The surface covered by the nanobody (VHH) comprised one face of a helix, an adjacent strand and a stretch near the N-terminus of a BON domain-containing protein from Streptomyces. All structures were models and all effects on binding were predicted from them; nothing was measured.

Target sequence: MTDASASPPTGAANLDYRVAHLAEHLASGPLGELGVRVELRGDAVLLTGTVPSAQCRDEILARAREELAGHPVHSDMLVAGTSSPDHGEDLT

Starting nanobody: EVQLVESGGGLVQAGGSLRLSCAASGFSVSNAITTWYRQAPGKEREWVAAINRGGITGYADSVKGRFTISRDNSKNTVYLQMNSLKPEDTAVYYCNVVIMEGNIVAGVYWGQGTQVTVSS

Residues are numbered sequentially along each chain, without an antibody numbering scheme. In the starting model, CDR1 and CDR2 gathered around the target's D16, Y17 and A20, while framework residues met H21, E24 and the N-terminal stretch. CDR3 lay against the helix at A23, E24 and A27 and paired its backbone with the target's strand at V38 and L40. Each candidate was made by mutating the running best, initially this starting nanobody, and was compared with it.

One would expect the first candidate, A50R with G58R, to bind the target far more weakly than the running best. In CDR2, A50 had rested against the target's Y17 and G58 had grazed it. The variant could not be placed reliably, so its contacts were unknown, but long, charged arginines may have crowded a ring previously flanked by very small residues.

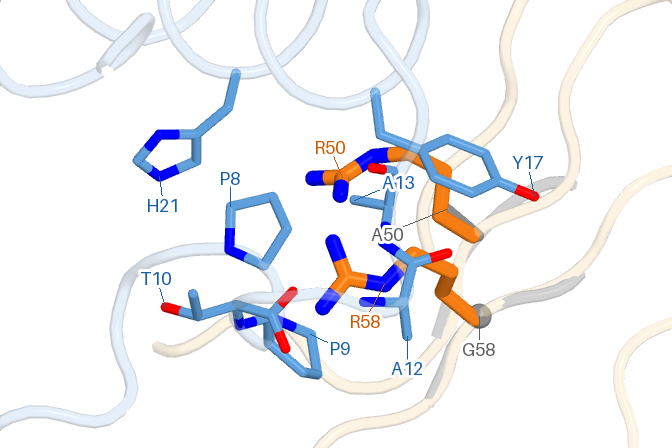
A50R and G58R overlaid on the earlier pose near target P9, Y17 and H21, with old side chains gray, new ones orange and target residues blue. Only one of the repeated predictions is pictured each time, with dashes for its possible hydrogen bonds; the text goes by what most predictions agree on, which may be fewer bonds.

In terms of predicted binding, the combination of T57I, N103P and I104R was a step backward, and it yielded no dependable model. The backbones of T57 and N103 had hydrogen-bonded to the target's Y17 and L40, respectively, and I104 had lain across its R37 and E39. Proline lacks an amide hydrogen and could have disturbed the strand pairing, while the new arginine may have been repelled by R37.

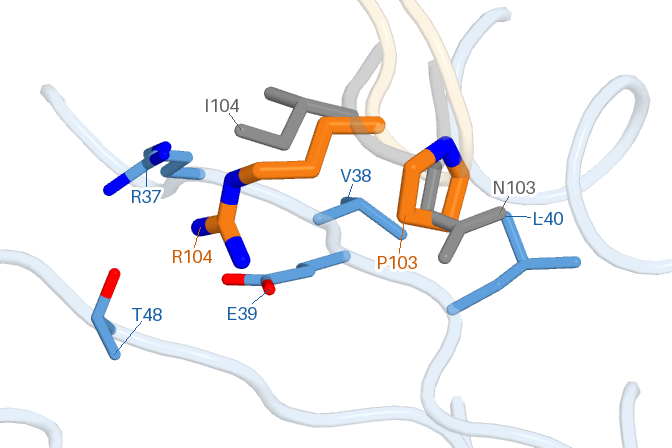
N103P and I104R overlaid on the earlier pose beside target R37, E39 and L40.

With N96T and I104V, predicted engagement with the target intensified, and this candidate became the running best. At the base of CDR3, N96 had only brushed the target's E24, whereas threonine sat against it. The shorter V104 kept the contacts with the target's R37 and E39. A closer fit at E24 may have helped, even though the binder's R45 lost its salt bridge to that residue, but neither mutation was tested alone.

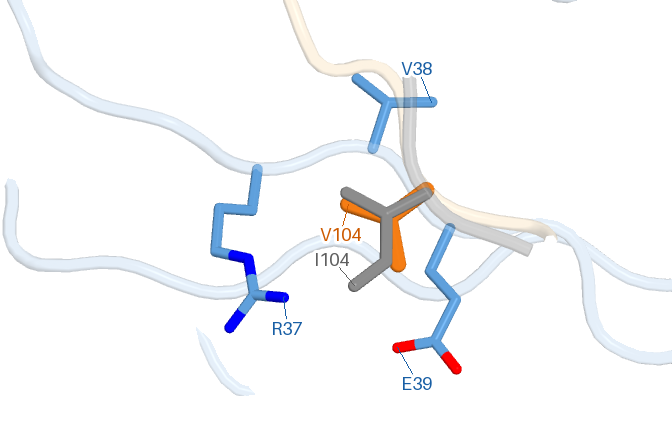
I104V beside target R37, V38 and E39.

The computed affinity of the next candidate, A50R with V105T, was compromised. A50 had touched the target's Y17, and V105 its A23 and V38, but the nanobody now adopted a different pose. R50 met the target's P30 and L31 and formed a salt bridge with its E59, while T105 lay against its P52. Since both candidates carrying A50R had fared poorly, the arginine was the likelier cause.

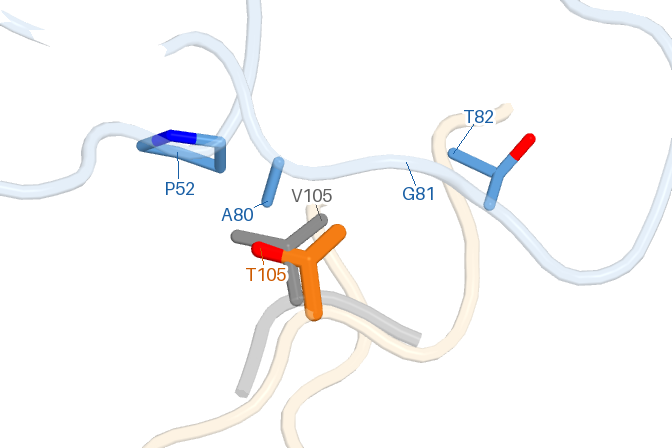
V105T near target P52, A80 and T82, with the old binder overlaid on the new pose.

A variant bearing G58Q and N103R would be expected to bind about as tightly as the running best, which was retained. Glutamine traded the backbone hydrogen bond that G58 now made to the target's Y17 for contact with that residue. R103 preserved both the backbone pairing and the contact with the target's L40, as befits a position that works partly through its main chain.

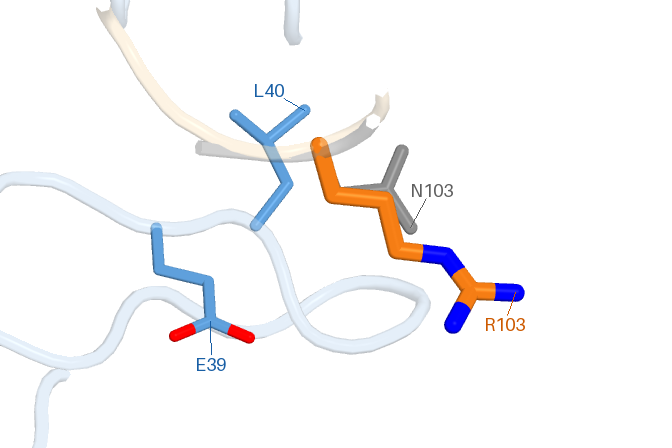
N103R beside target E39 and L40.

Together, R53H, Y59F and T96K represented a large step backward in predicted binding. R53 had formed a salt bridge with the target's D16, T96 had adjoined its E24, and Y59 had made no consistent contact. No reliable complex emerged. Although lysine complements glutamate in charge, it may have been too long for position 96, and histidine would be a poor substitute in the salt bridge.

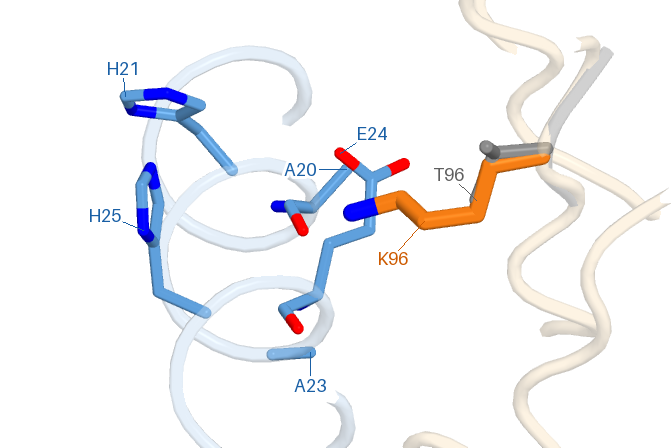
T96K overlaid on the earlier pose near target H21, E24 and H25.

Engagement likely remained steady with I56E and M100W, and neither was carried forward. In CDR2, position 56 lost its backbone hydrogen bond to the target's Y17, the glutamate only skimming A12 and Y17. In CDR3, tryptophan reached the target's V19 and L40, where methionine had scarcely met L40. The added hydrophobic contact may have offset the lost bond.

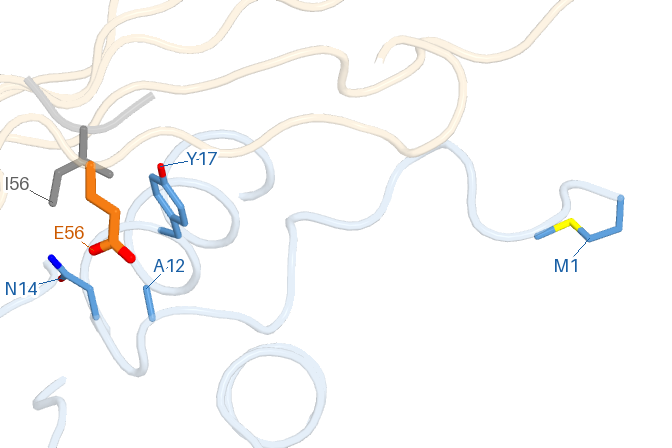
I56E near target A12, N14 and Y17.

For A50V with T96R, predicted affinity was severely compromised, and the model settled on no trustworthy arrangement. The mutations enlarged the residues facing the target's Y17 and E24, respectively. Both positions had already been enlarged in unfavorable candidates, which suggested that space was limited and that an opposite charge near E24 was not sufficient.

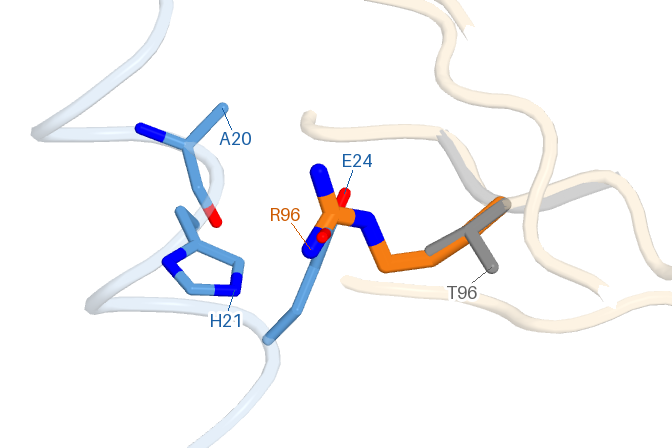
T96R overlaid on the earlier pose near target A20, H21 and E24.

One would expect I33Y with V98T to weaken binding. I33 in CDR1 had touched the target's D16 and A20, and V98 in CDR3 had spanned its A20, A23 and E24; each replacement retained only A20. The binder also lost the contact of N52 with D16 and the hydrogen bond from G58 to Y17. This alanine-rich helix face appeared to suit aliphatic side chains better than a bulky ring or a hydroxyl.

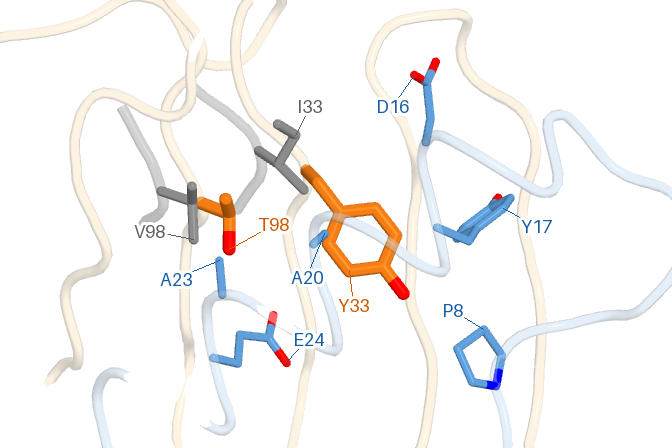
I33Y and V98T near target D16, A20, A23 and E24.

As modelled, R53Y with N103E was a setback for binding. Tyrosine gave up the salt bridge to the target's D16 and hardly reached it, and the binder's N52 lost contact with D16 as well. E103 maintained the pairing with the target's L40. The weaker hold on D16 may have contributed, as may an added negative charge near the target's E39.

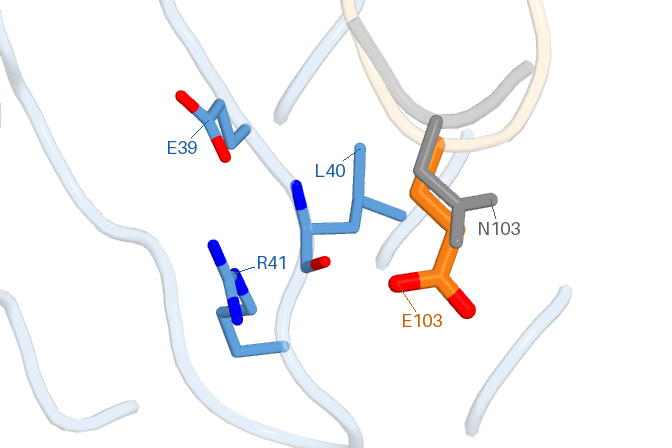
N103E beside target E39, L40 and R41.

The pair N103R and V105T likely intensified engagement, and it was adopted into the running best. R103 held the target's L40 as asparagine had. T105 kept valine's contacts with the target's A23 and V38 and its backbone pairing, while adding a side-chain hydrogen bond to the V38 backbone and a backbone hydrogen bond to R37. The binder's E101 gained a salt bridge with R37, although G58 lost its bond to Y17. Threonine resembles valine in shape but carries a hydroxyl, which plausibly suited a site where a nonpolar surface adjoins exposed backbone.

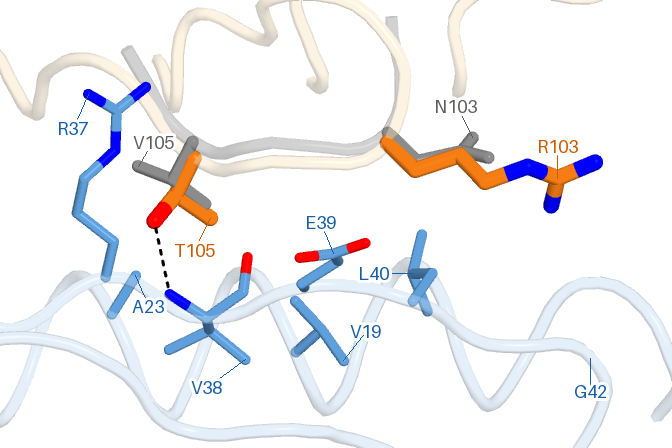
V105T and N103R beside target A23, R37, V38 and L40.

Predicted affinity was badly compromised by I56V with V98N. V56 reproduced isoleucine's contact with the target's A13 and its backbone bond to Y17. N98 stayed against the target's A20 and hydrogen-bonded to its backbone, but let go of A23 and E24. As with V98T, a polar residue covered less of the helix, making this the more probable source of the loss.

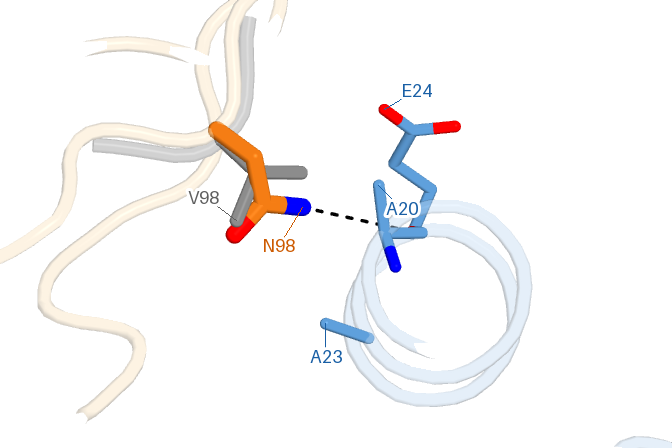
V98N facing target A20, A23 and E24.

The CDR2 mutations R53T, I56D and G58Q would together be expected to tighten binding, and all were carried forward. R53 no longer had a stable target contact in the running best, and threonine made none either. D56 gave up the target's A13 but kept the backbone bond to Y17, while Q58 lay against Y17 where glycine had only grazed it. A further backbone bond to Y17 passed from the binder's T57 to N52. Closer enclosure of the tyrosine may have helped, although G58Q had brought no net gain in its earlier pairing.

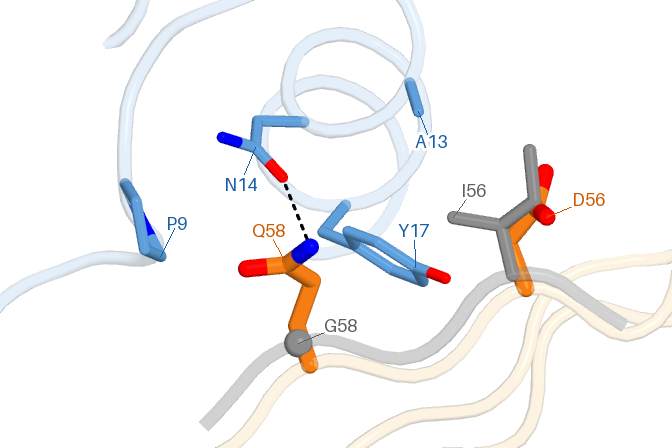
G58Q and I56D near target P9, A13, N14 and Y17.

In terms of computed binding, V104K with the reversion T105V was a step backward. Lysine remained against the target's E39 but lost R37, possibly through charge repulsion, and the salt bridge from the binder's E101 to R37 disappeared. Valine kept the backbone pairing with the target's V38 but lacked threonine's additional hydrogen bonds. Both mutations thus removed contacts along the same strand.

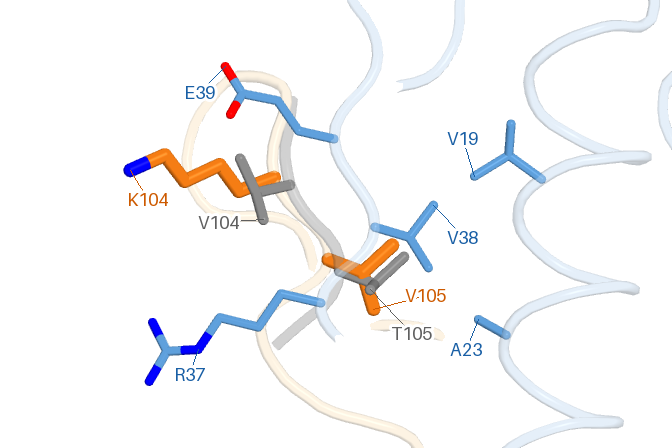
T105V and V104K beside target A23, R37, V38 and E39.

Engagement likely faded sharply with A50L and T105W, for which no credible complex was obtained. A50 had sat against the target's Y17, and T105 had fitted between its helix and strand at A23 and V38. Either enlargement could have forced the partners apart, and tryptophan could not be expected to reproduce the hydrogen bond of the threonine hydroxyl.

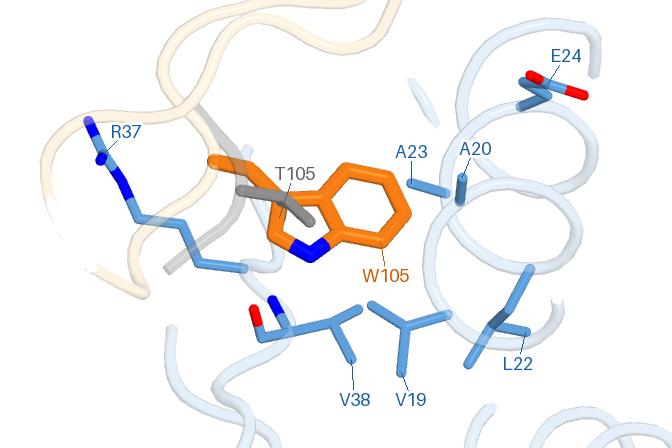
T105W overlaid on the earlier pose near target V19, A23 and V38.

Affinity was predicted to fall when Q58D was combined with the reversions T96N and T105V. D58 still touched the target's Y17, but V105 again forfeited the extra bonds to its strand. N96 drew back from the target's E24, which also lost the binder's Y37 and V98. A restored R45 salt bridge and a W110 contact at E24, with N52 returning to the target's D16, apparently did not compensate.

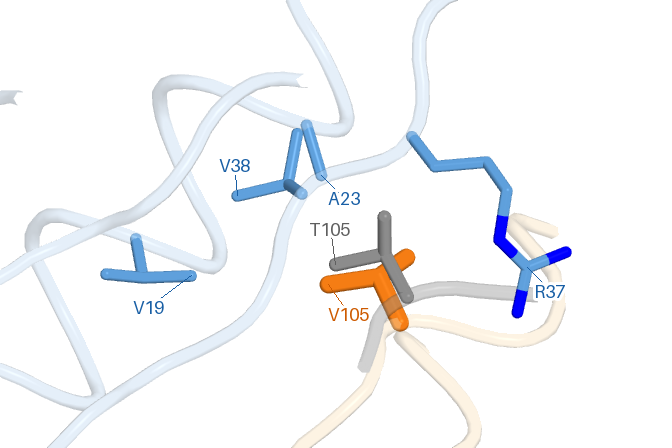
T105V near target V19, A23, R37 and V38.

One would expect a candidate with D56T, Q58H and V108W to bind far more weakly than the running best. D56 and Q58 had engaged the target's Y17, and V108 in CDR3 had covered its A23, E24 and A27. The variant's placement was too uncertain to reveal a cause, although a tryptophan pressed against the helix could readily have clashed.

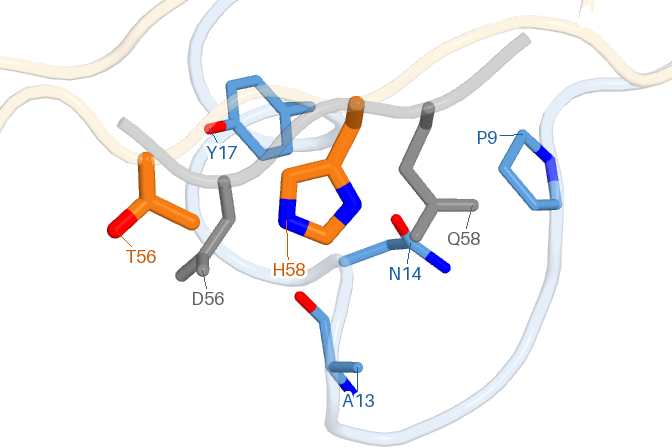
Q58H and D56T overlaid on the earlier pose near target A13, N14 and Y17.

For predicted binding, R103W with T105E was a major step backward, again without a reliable model. Both original residues had paired with the target's strand, at L40 and V38. Position 103 had kept that pairing with several long side chains, so suspicion fell more on glutamate, whose length and charge seemed ill suited to the pocket beside the target's A23 and V38.

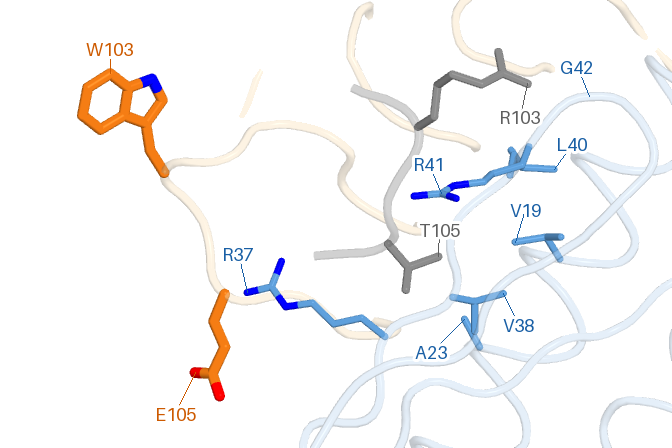
T105E and R103W overlaid on the earlier pose near target A23, V38 and L40.

The best design overall carried R53T, I56D, G58Q, N96T, N103R, I104V and V105T. It was predicted to bind far better than the starting nanobody, and its interface was modelled with confidence.

Final nanobody: EVQLVESGGGLVQAGGSLRLSCAASGFSVSNAITTWYRQAPGKEREWVAAINTGGDTQYADSVKGRFTISRDNSKNTVYLQMNSLKPEDTAVYYCTVVIMEGRVTAGVYWGQGTQVTVSS

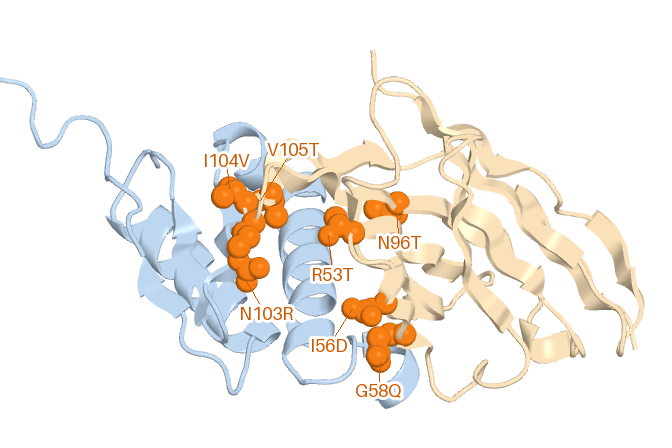
The final complex, with the target pale blue, the binder pale orange and side chains that differ from the start as orange spheres.

Although mutations were always tested in groups, the predictions favored a consistent chemistry. Around the target's Y17, they favored a small alanine at binder position 50, backbone hydrogen bonds from N52 and D56, and glutamine at 58. Along the helix from A20 to A27, they favored the aliphatic I33, V98 and V108, with the compact T96 and the hydrogen-bonding Y37 at the target's E24. At the strand, they favored CDR3 backbone pairing with V38 and L40, supported by arginine at 103, valine at 104, threonine at 105 and a salt bridge from E101 to the target's R37.

The predictions disfavored candidates with larger residues at binder positions 50, 96, 105 or 108, tyrosine at 33, polar residues at 98, proline at 103 or positive charge at 104. This surface appeared to want compact, closely fitting side chains and hydrogen bonds along its strand, more than long charged residues reaching for its acidic groups.